Biochemist: The target is a TlpA family protein disulfide reductase from Bacteroidota: MKQLTFIFLSLFCFSFAASGQKSVPDVNVKSLDGQSFNLKEYTSDPDKTYILDFWATWCSPCKKELDAISDYYEDWQAEYNVELIAVTIDNQRALPKVPGIVETKGWEYTIFAGNEEAMRTAFNFQTIPQTVIVKNGLIIFEHNGYVPGDEEELEEVMAKAKGGE

The starting nanobody, numbered sequentially, is: QVQLQESGGGLVQPGGSLRLSCAASGRTFSNYHMSWFRQAPGKEREFVAVALSSGGRTFYADSVQGRFTVSRDDAKNTVYLQMNSLKPEDTAVYYCAIGRYFNSLASFKYWGQGTQVTVSS

Co-folded model of the target and the binder:
Amino acid sequence: MKQLTFIFLSLFCFSFAASGQKSVPDVNVKSLDGQSFNLKEYTSDPDKTYILDFWATWCSPCKKELDAISDYYEDWQAEYNVELIAVTIDNQRALPKVPGIVETKGWEYTIFAGNEEAMRTAFNFQTIPQTVIVKNGLIIFEHNGYVPGDEEELEEVMAKAKGGE
Amino acid sequence: QVQLQESGGGLVQPGGSLRLSCAASGRTFSNYHMSWFRQAPGKEREFVAVALSSGGRTFYADSVQGRFTVSRDDAKNTVYLQMNSLKPEDTAVYYCAIGRYFNSLASFKYWGQGTQVTVSS
Repeated sequence: MKQLTFIFLSLFCFSFAASGQKSVPDVNVKSLDGQSFNLKEYTSDPDKTYILDFWATWCSPCKKELDAISDYYEDWQAEYNVELIAVTIDNQRALPKVPGIVETKGWEYTIFAGNEEAMRTAFNFQTIPQTVIVKNGLIIFEHNGYVPGDEEELEEVMAKAKGGE
Repeated sequence: QVQLQESGGGLVQPGGSLRLSCAASGRTFSNYHMSWFRQAPGKEREFVAVALSSGGRTFYADSVQGRFTVSRDDAKNTVYLQMNSLKPEDTAVYYCAIGRYFNSLASFKYWGQGTQVTVSS
């Protein structure tokens, strides 16, 4: 009886740790025009779902993921009230290439630039693409890498977030 | 046919105030970002402020933070810019811009014709 009570408290602690969603980090990014935006504040609308997609111009799987999402994105906006924020981690030398790539690809995403080290530290990732879904100021989903079809899981997460209200 | 019309520009002394308005017509823009940009003579067009599509969230260029306030009235399909403590450096043509996403000047599909603001003694 007494040992079972201690074990149950530990199991409840594990349950909280297993559901321990992190808040969006208090970190700044810049528009392509160089204006500073705080990501925590930008993603604070409780009625919206946000996809943060960390990418770079040199990252082929990042661009494949963003291309694949572009086929569904308008439908996702209508169904889930989602905003995809593509945060490039390109350095100062490569950053000027971003507008041309976005225009050529026809991507209708919000585009910010983030400092690479700051983004890796704040969002705790080593490699890109890194995909993060935010709802109610909380990170509810994280995925590293991309293979074709991974975007289907993004829709499942958004559907659960919509229904879980 | 979408049209954006700015108003409220003019000549003002340093330290003065102006309120710009931009009335949009032709469709509803409640799910769009409503922004202000400005262009001084011989300079590139630059971001001033944005009222995001929802949640009452606003963002400002560093040069105007604390002096300018952007707001929107979705029922009137209108965005406003209250400009306080005006400086000669604020002299520019001010444009409203409306778009669904935020990546570059090209991402703003709808632009007004601009209104002149001149700050001079």

Structural biologist: All the structures and binding outcomes here are computed, and none has been measured.

Biochemist: Binder Arg57, in CDR2, forms a salt bridge with target Asp45 and hydrogen-bonds to Tyr50 and the Tyr42 backbone. Is arginine 57 to valine an improvement?

Structural biologist: Yes, a large predicted improvement, making this the working design. Valine only grazes target Glu41, Tyr42 and Ser44, but binder His33 and Leu105 gain hydrogen bonds to target Glu83 and Asp33, respectively. A smaller residue may let the nanobody settle better.

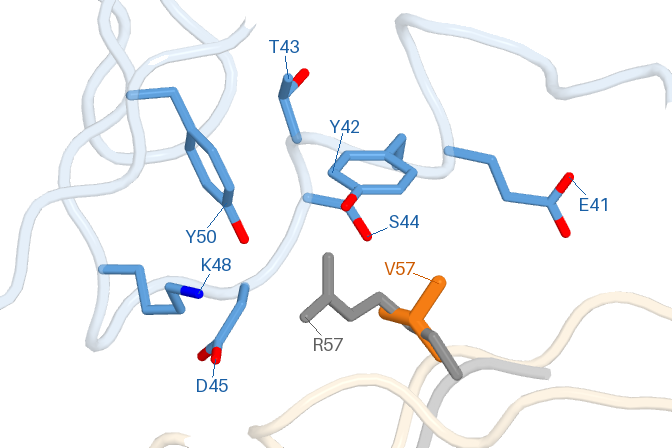
Arginine 57 to valine near target Tyr42 and Asp45, with the old side chain gray, the new one orange and target residues blue. Throughout, dashed lines are the polar contacts of just the one model drawn; the description keeps to bonds found in a majority of the models.

Biochemist: How does binding shift with valine 57 to leucine plus tyrosine 101 to glycine? That CDR3 tyrosine rests against target Glu108 and Tyr109.

Structural biologist: It is predicted to shift downward. Leucine grazes the same residues as valine, while glycine makes a backbone hydrogen bond with target Glu108. Lost ring packing might matter, but neither change is isolated.

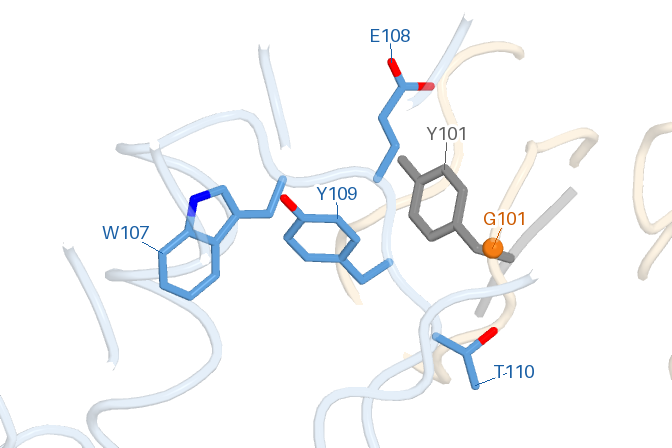
Tyrosine 101 to glycine beside target Glu108 and Tyr109.

Biochemist: Binder Arg100 brushes target Gln77 and Glu83, and the binder's Leu105 backbone bonds to target Asp33. True or false: arginine 100 to asparagine with leucine 105 to histidine boosts affinity.

Structural biologist: False; predicted affinity falls sharply. Asparagine skims target Gln77 and Glu108, and histidine finds no stable partner. Binder Phe102 loses its backbone bond to target Ile111, suggesting CDR3 sits less well.

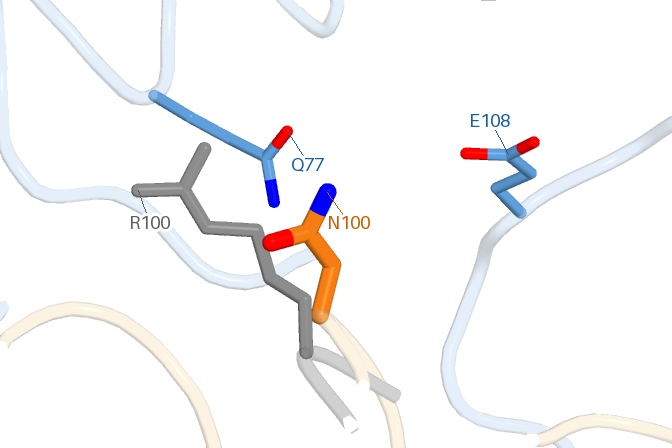
Arginine 100 to asparagine near target Gln77 and Glu108.

Biochemist: Is histidine 33 to tyrosine with phenylalanine 102 to arginine an improvement? The CDR1 histidine hydrogen-bonds to target Tyr42 and Glu83; the phenylalanine lies against target Phe37, Tyr42, Thr110 and Phe112.

Structural biologist: No, it's modelled as a big step backward. Tyrosine bonds to target Lys48 and Glu83, and arginine pairs with target Asp33, but binder Ser53 and Leu105 lose hydrogen bonds. A charge may suit that aromatic patch poorly, though either change could be responsible.

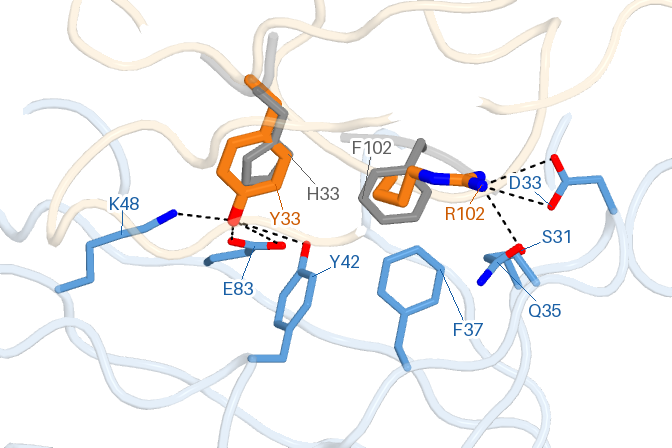
Histidine 33 to tyrosine and phenylalanine 102 to arginine among target Asp33, Phe37, Lys48 and Glu83.

Biochemist: How does binding respond to tyrosine 101 to lysine alone, replacing the ring on target Glu108 and Tyr109?

Structural biologist: Computed binding drops steeply. Lysine keeps those neighbors, reaches target Thr110 and adds a salt bridge with Glu108, so the contacts don't explain the loss.

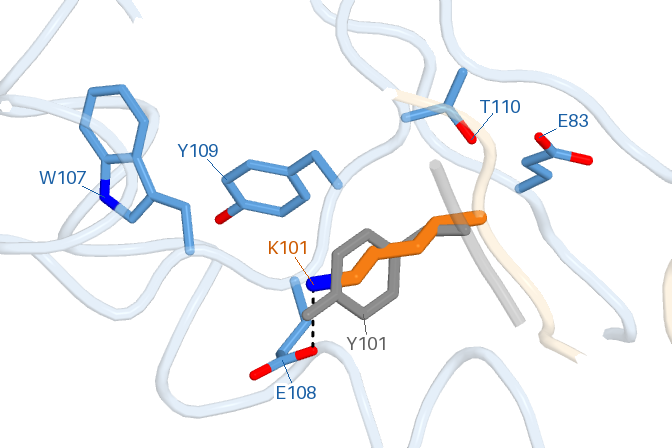
Tyrosine 101 to lysine beside target Glu108, Tyr109 and Thr110.

Biochemist: True or false: affinity rises on pairing histidine 33 to tyrosine, by target Tyr42 and Glu83, with tyrosine 101 to glycine, by target Glu108 and Tyr109.

Structural biologist: False; predicted affinity stays about level, and the working design stands. Tyrosine again bonds to target Lys48 and Glu83, while glycine makes little contact. This casts suspicion on the earlier partners of these changes, binder Leu57 and Arg102, without proving anything.

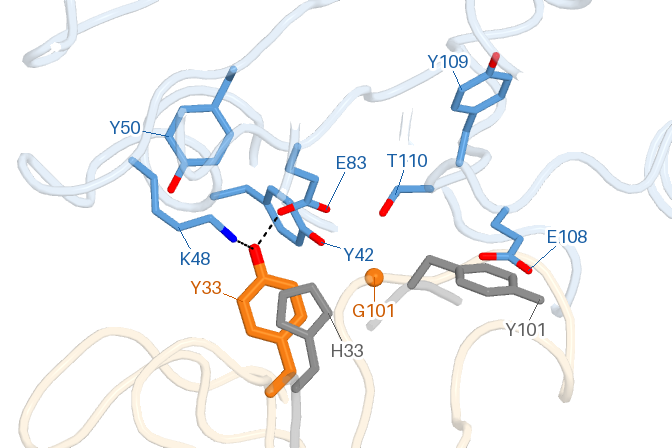
Histidine 33 to tyrosine and tyrosine 101 to glycine near target Lys48, Glu83 and Tyr109.

Biochemist: In CDR2, Ser53 hydrogen-bonds to target Lys48, and binder Phe59 covers target Phe37, Glu41 and Tyr42. Does serine 53 to tyrosine with phenylalanine 59 to aspartate improve things?

Structural biologist: No, this candidate is predicted to be far worse. Its placement is too uncertain to read contacts from. Plausibly, aspartate sacrifices aromatic packing and repels target Glu41, though the tyrosine may contribute.

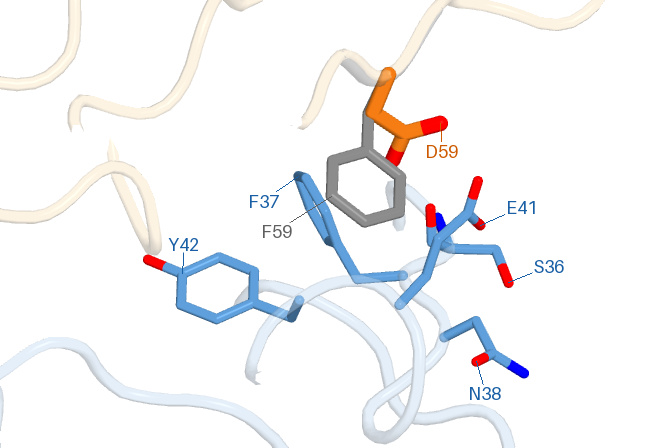
Phenylalanine 59 to aspartate, overlaid on the working design's pose, near target Phe37, Glu41 and Tyr42.

Biochemist: Which way does binding move with serine 104 to valine and leucine 105 to methionine? The serine grazes target Asp33, which the leucine's backbone bonds to.

Structural biologist: Downward, in the prediction. Valine meets target Ser31 and Asp33, and methionine reaches target Leu32, Pro99 and Val102. The added packing may not repay losing that backbone bond.

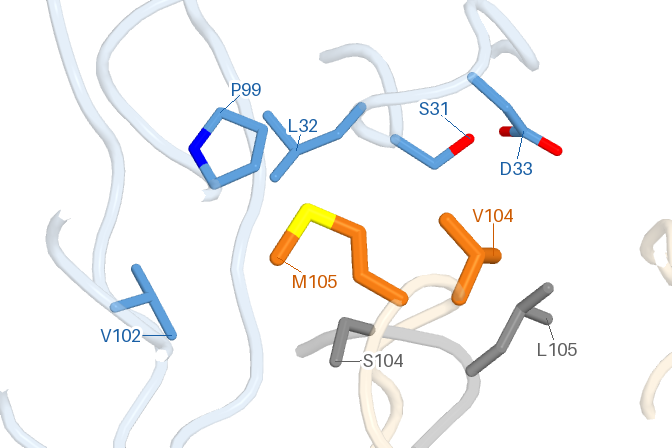
Serine 104 to valine and leucine 105 to methionine near target Leu32, Asp33 and Pro99, with the old binder overlaid on the new pose.

Biochemist: True or false: serine 53 to tyrosine plus leucine 105 to phenylalanine, at the bonds to target Lys48 and Asp33, strengthens binding.

Structural biologist: False; modelled affinity goes down. Phenylalanine preserves the backbone bond, while tyrosine leans on target Lys48 without hydrogen-bonding, which may be the cost.

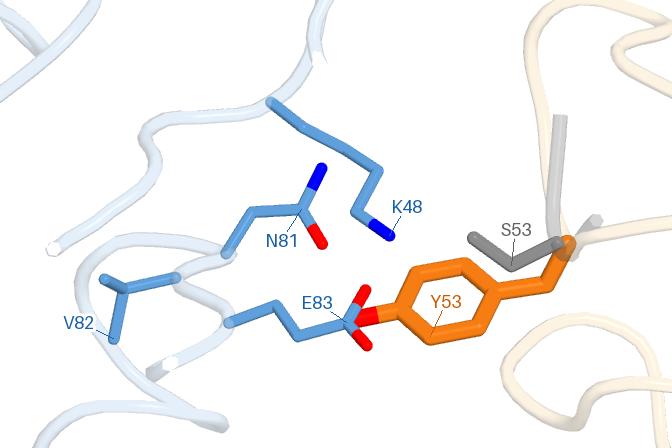
Serine 53 to tyrosine beside target Lys48 and Glu83.

Biochemist: Is asparagine 103 to serine with leucine 105 to glutamine an improvement? The asparagine touches target Ile111 and pairs backbones with Leu32; the leucine holds target Asp33.

Structural biologist: Yes, a predicted improvement, and both changes enter the working design. Those contacts persist, while serine adds packing on target Leu32 and hydrogen bonds to the Tyr109 and Ile111 backbones. These probably secure CDR3, although glutamine may also help.

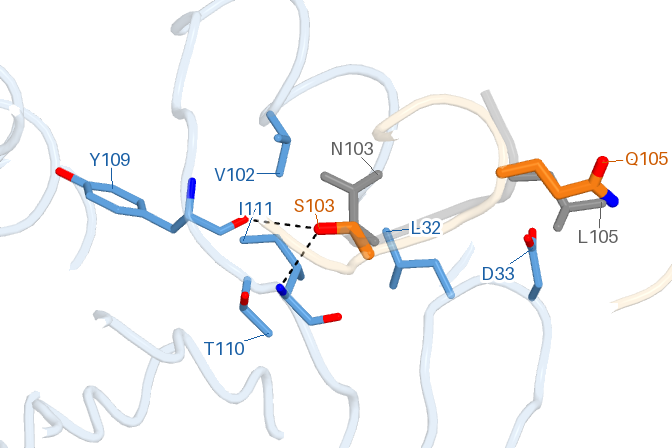
Asparagine 103 to serine and leucine 105 to glutamine near target Leu32, Asp33, Tyr109 and Ile111.

Biochemist: How does binding shift with serine 53 to tryptophan and valine 57 to arginine? The serine bonds to target Lys48, and the valine skims the target helix around Tyr42.

Structural biologist: It is expected to shift far downward. Arginine regains its bonds to target Tyr42 and Tyr50, but tryptophan merely rests on target Lys48, and binder His33 and Phe102 lose hydrogen bonds. Extra CDR2 bulk may unseat the other loops.

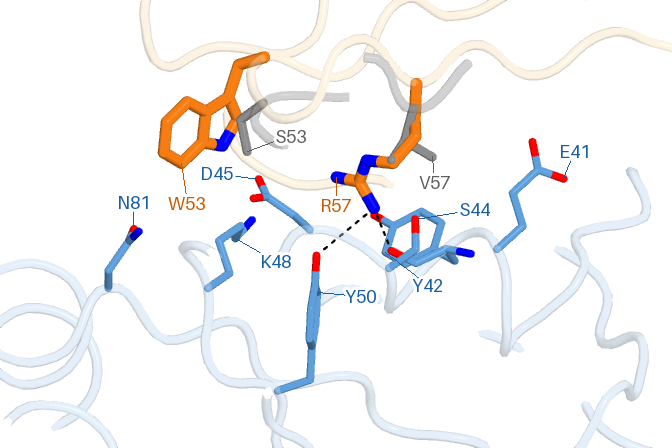
Serine 53 to tryptophan and valine 57 to arginine near target Tyr42, Lys48 and Tyr50.

Biochemist: True or false: tyrosine 101 to arginine with phenylalanine 102 to arginine raises affinity. The tyrosine now lies along target Glu108 to Thr110, and the phenylalanine against target Ser31 and Phe37.

Structural biologist: False; computed affinity plunges, and no reliable binding arrangement emerges. Two flexible, positive side chains are probably poor substitutes for the rings, consistent with the earlier lysine and arginine candidates here.

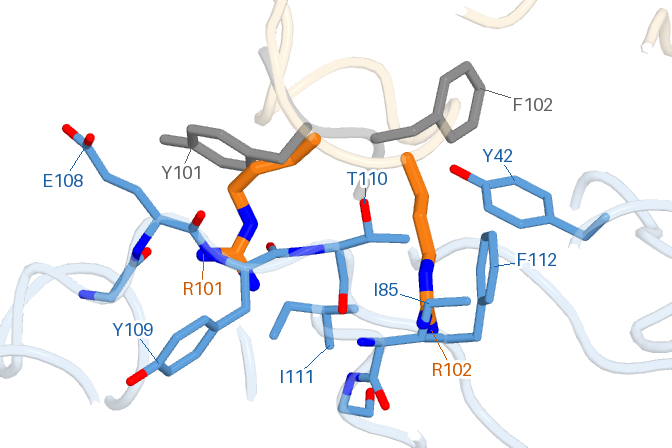
Tyrosine 101 and phenylalanine 102 to arginine, overlaid on the working design's pose, near target Glu108, Thr110 and Phe112.

Biochemist: Does serine 54 to glycine with phenylalanine 102 to valine improve on the working design? The serine touches target Asp45; the phenylalanine, besides packing, bonds through its backbone to target Thr110 and Ile111.

Structural biologist: Yes, predicted binding improves, and both are kept. Glycine hardly meets target Asp45, and valine retains target Phe37 and Thr110. Binder Val50 and Phe59 gain packing on target Phe37 and Asn38, respectively, so one or both smaller residues may allow a closer fit.

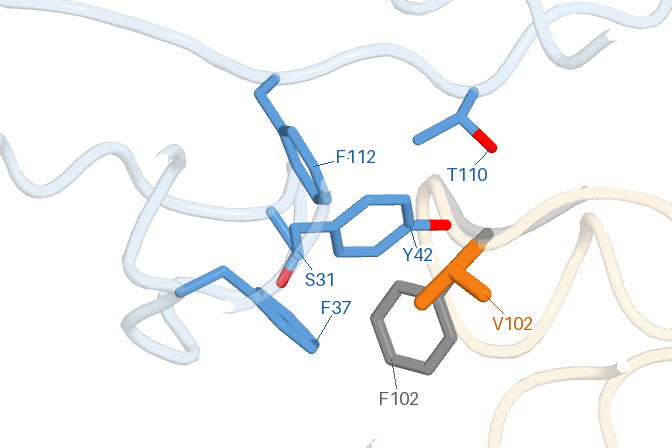
Phenylalanine 102 to valine near target Phe37 and Thr110.

Biochemist: Binder Leu52 sits against target Tyr42. What does leucine 52 to phenylalanine do to binding?

Structural biologist: It lowers predicted binding greatly, although the ring reaches both target Phe37 and Tyr42. The contacts give no clear cause; perhaps a rigid ring fits less comfortably.

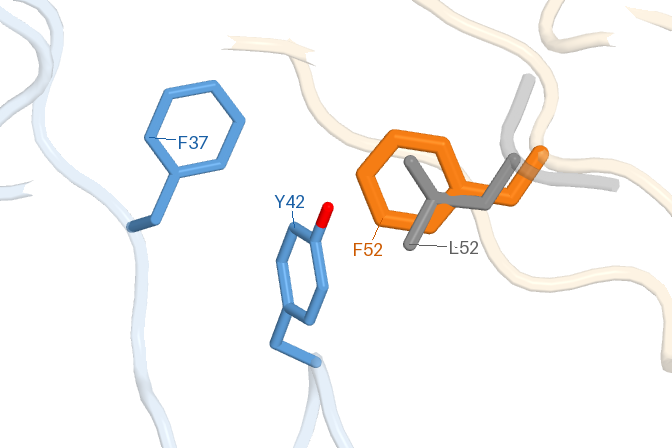
Leucine 52 to phenylalanine beside target Phe37 and Tyr42.

Biochemist: True or false: asparagine 31 to alanine with valine 57 to aspartate boosts affinity. The CDR1 asparagine has no lasting contact; the valine brushes target Glu41, Tyr42, Ser44 and Asp45.

Structural biologist: False; expected affinity falls a long way. Alanine stays out of contact, aspartate lands near target Glu41, and binder His33 loses its bond to target Glu83. Repulsion between the neighboring acids seems the likelier cause.

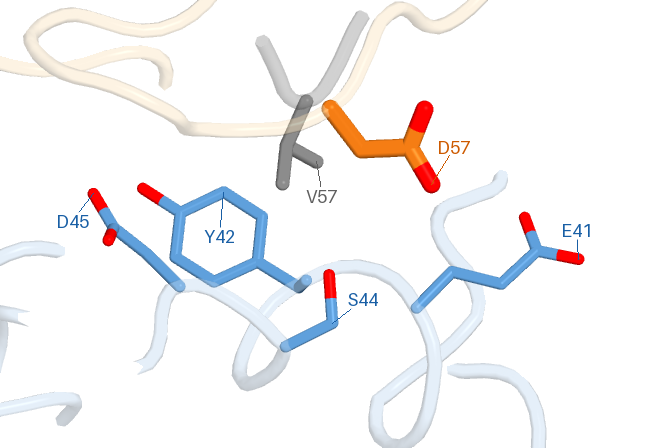
Valine 57 to aspartate near target Glu41 and Asp45.

Biochemist: Is leucine 52 to tyrosine, at the contact with target Tyr42, an improvement?

Structural biologist: No, it's a large predicted step backward, with no dependable placement. Together with the phenylalanine result, this suggests aromatic rings are too bulky here.

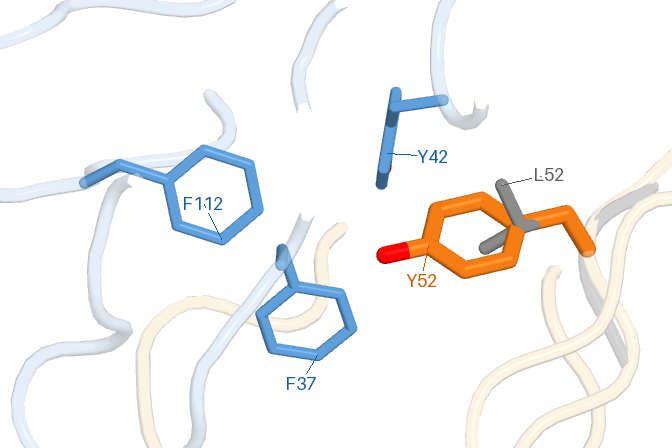
Leucine 52 to tyrosine, overlaid on the working design's pose, near target Phe37, Tyr42 and Phe112.

Biochemist: Which design comes out best overall?

Structural biologist: The one carrying Gly54, Val57, Val102, Ser103 and Gln105, predicted to bind far better than the start: QVQLQESGGGLVQPGGSLRLSCAASGRTFSNYHMSWFRQAPGKEREFVAVALSGGGVTFYADSVQGRFTVSRDDAKNTVYLQMNSLKPEDTAVYYCAIGRYVSSQASFKYWGQGTQVTVSS

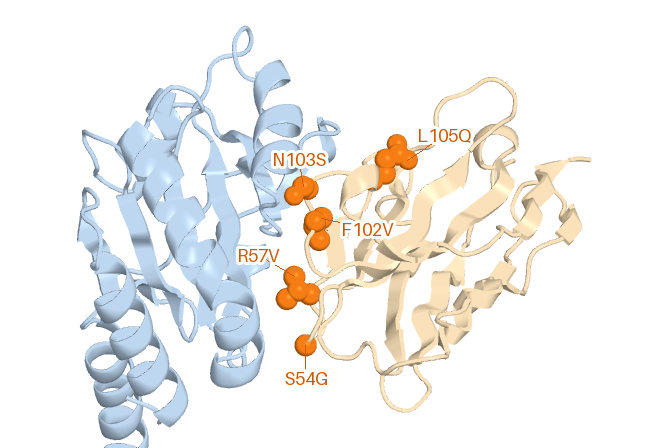
The final complex, with the target pale blue, the binder pale orange and side chains differing from the start as orange spheres.

Biochemist: What does this target want from a binder?

Structural biologist: The predictions favor hydrophobic cover for target Phe37 and Tyr42, supplied by binder Val50, Leu52, Phe59 and Val102. Around that, they favor compact polar residues, with binder His33 and Ser53 bonding to target Glu83 and Lys48. In CDR3, the favored design lays Tyr101 along the target's Glu108 loop, bonds a small Ser103 to the target backbone, and uses its own backbone at 102 and 105 to hold target Thr110 and Asp33.

They also favor keeping binder position 57 small and uncharged, and avoiding rings at 52 and positive charge at 101. Paired changes argue, less directly, against bulk at 53, aspartate at 59 and arginine at 102. Overall fit seems to count for more than an extra salt bridge.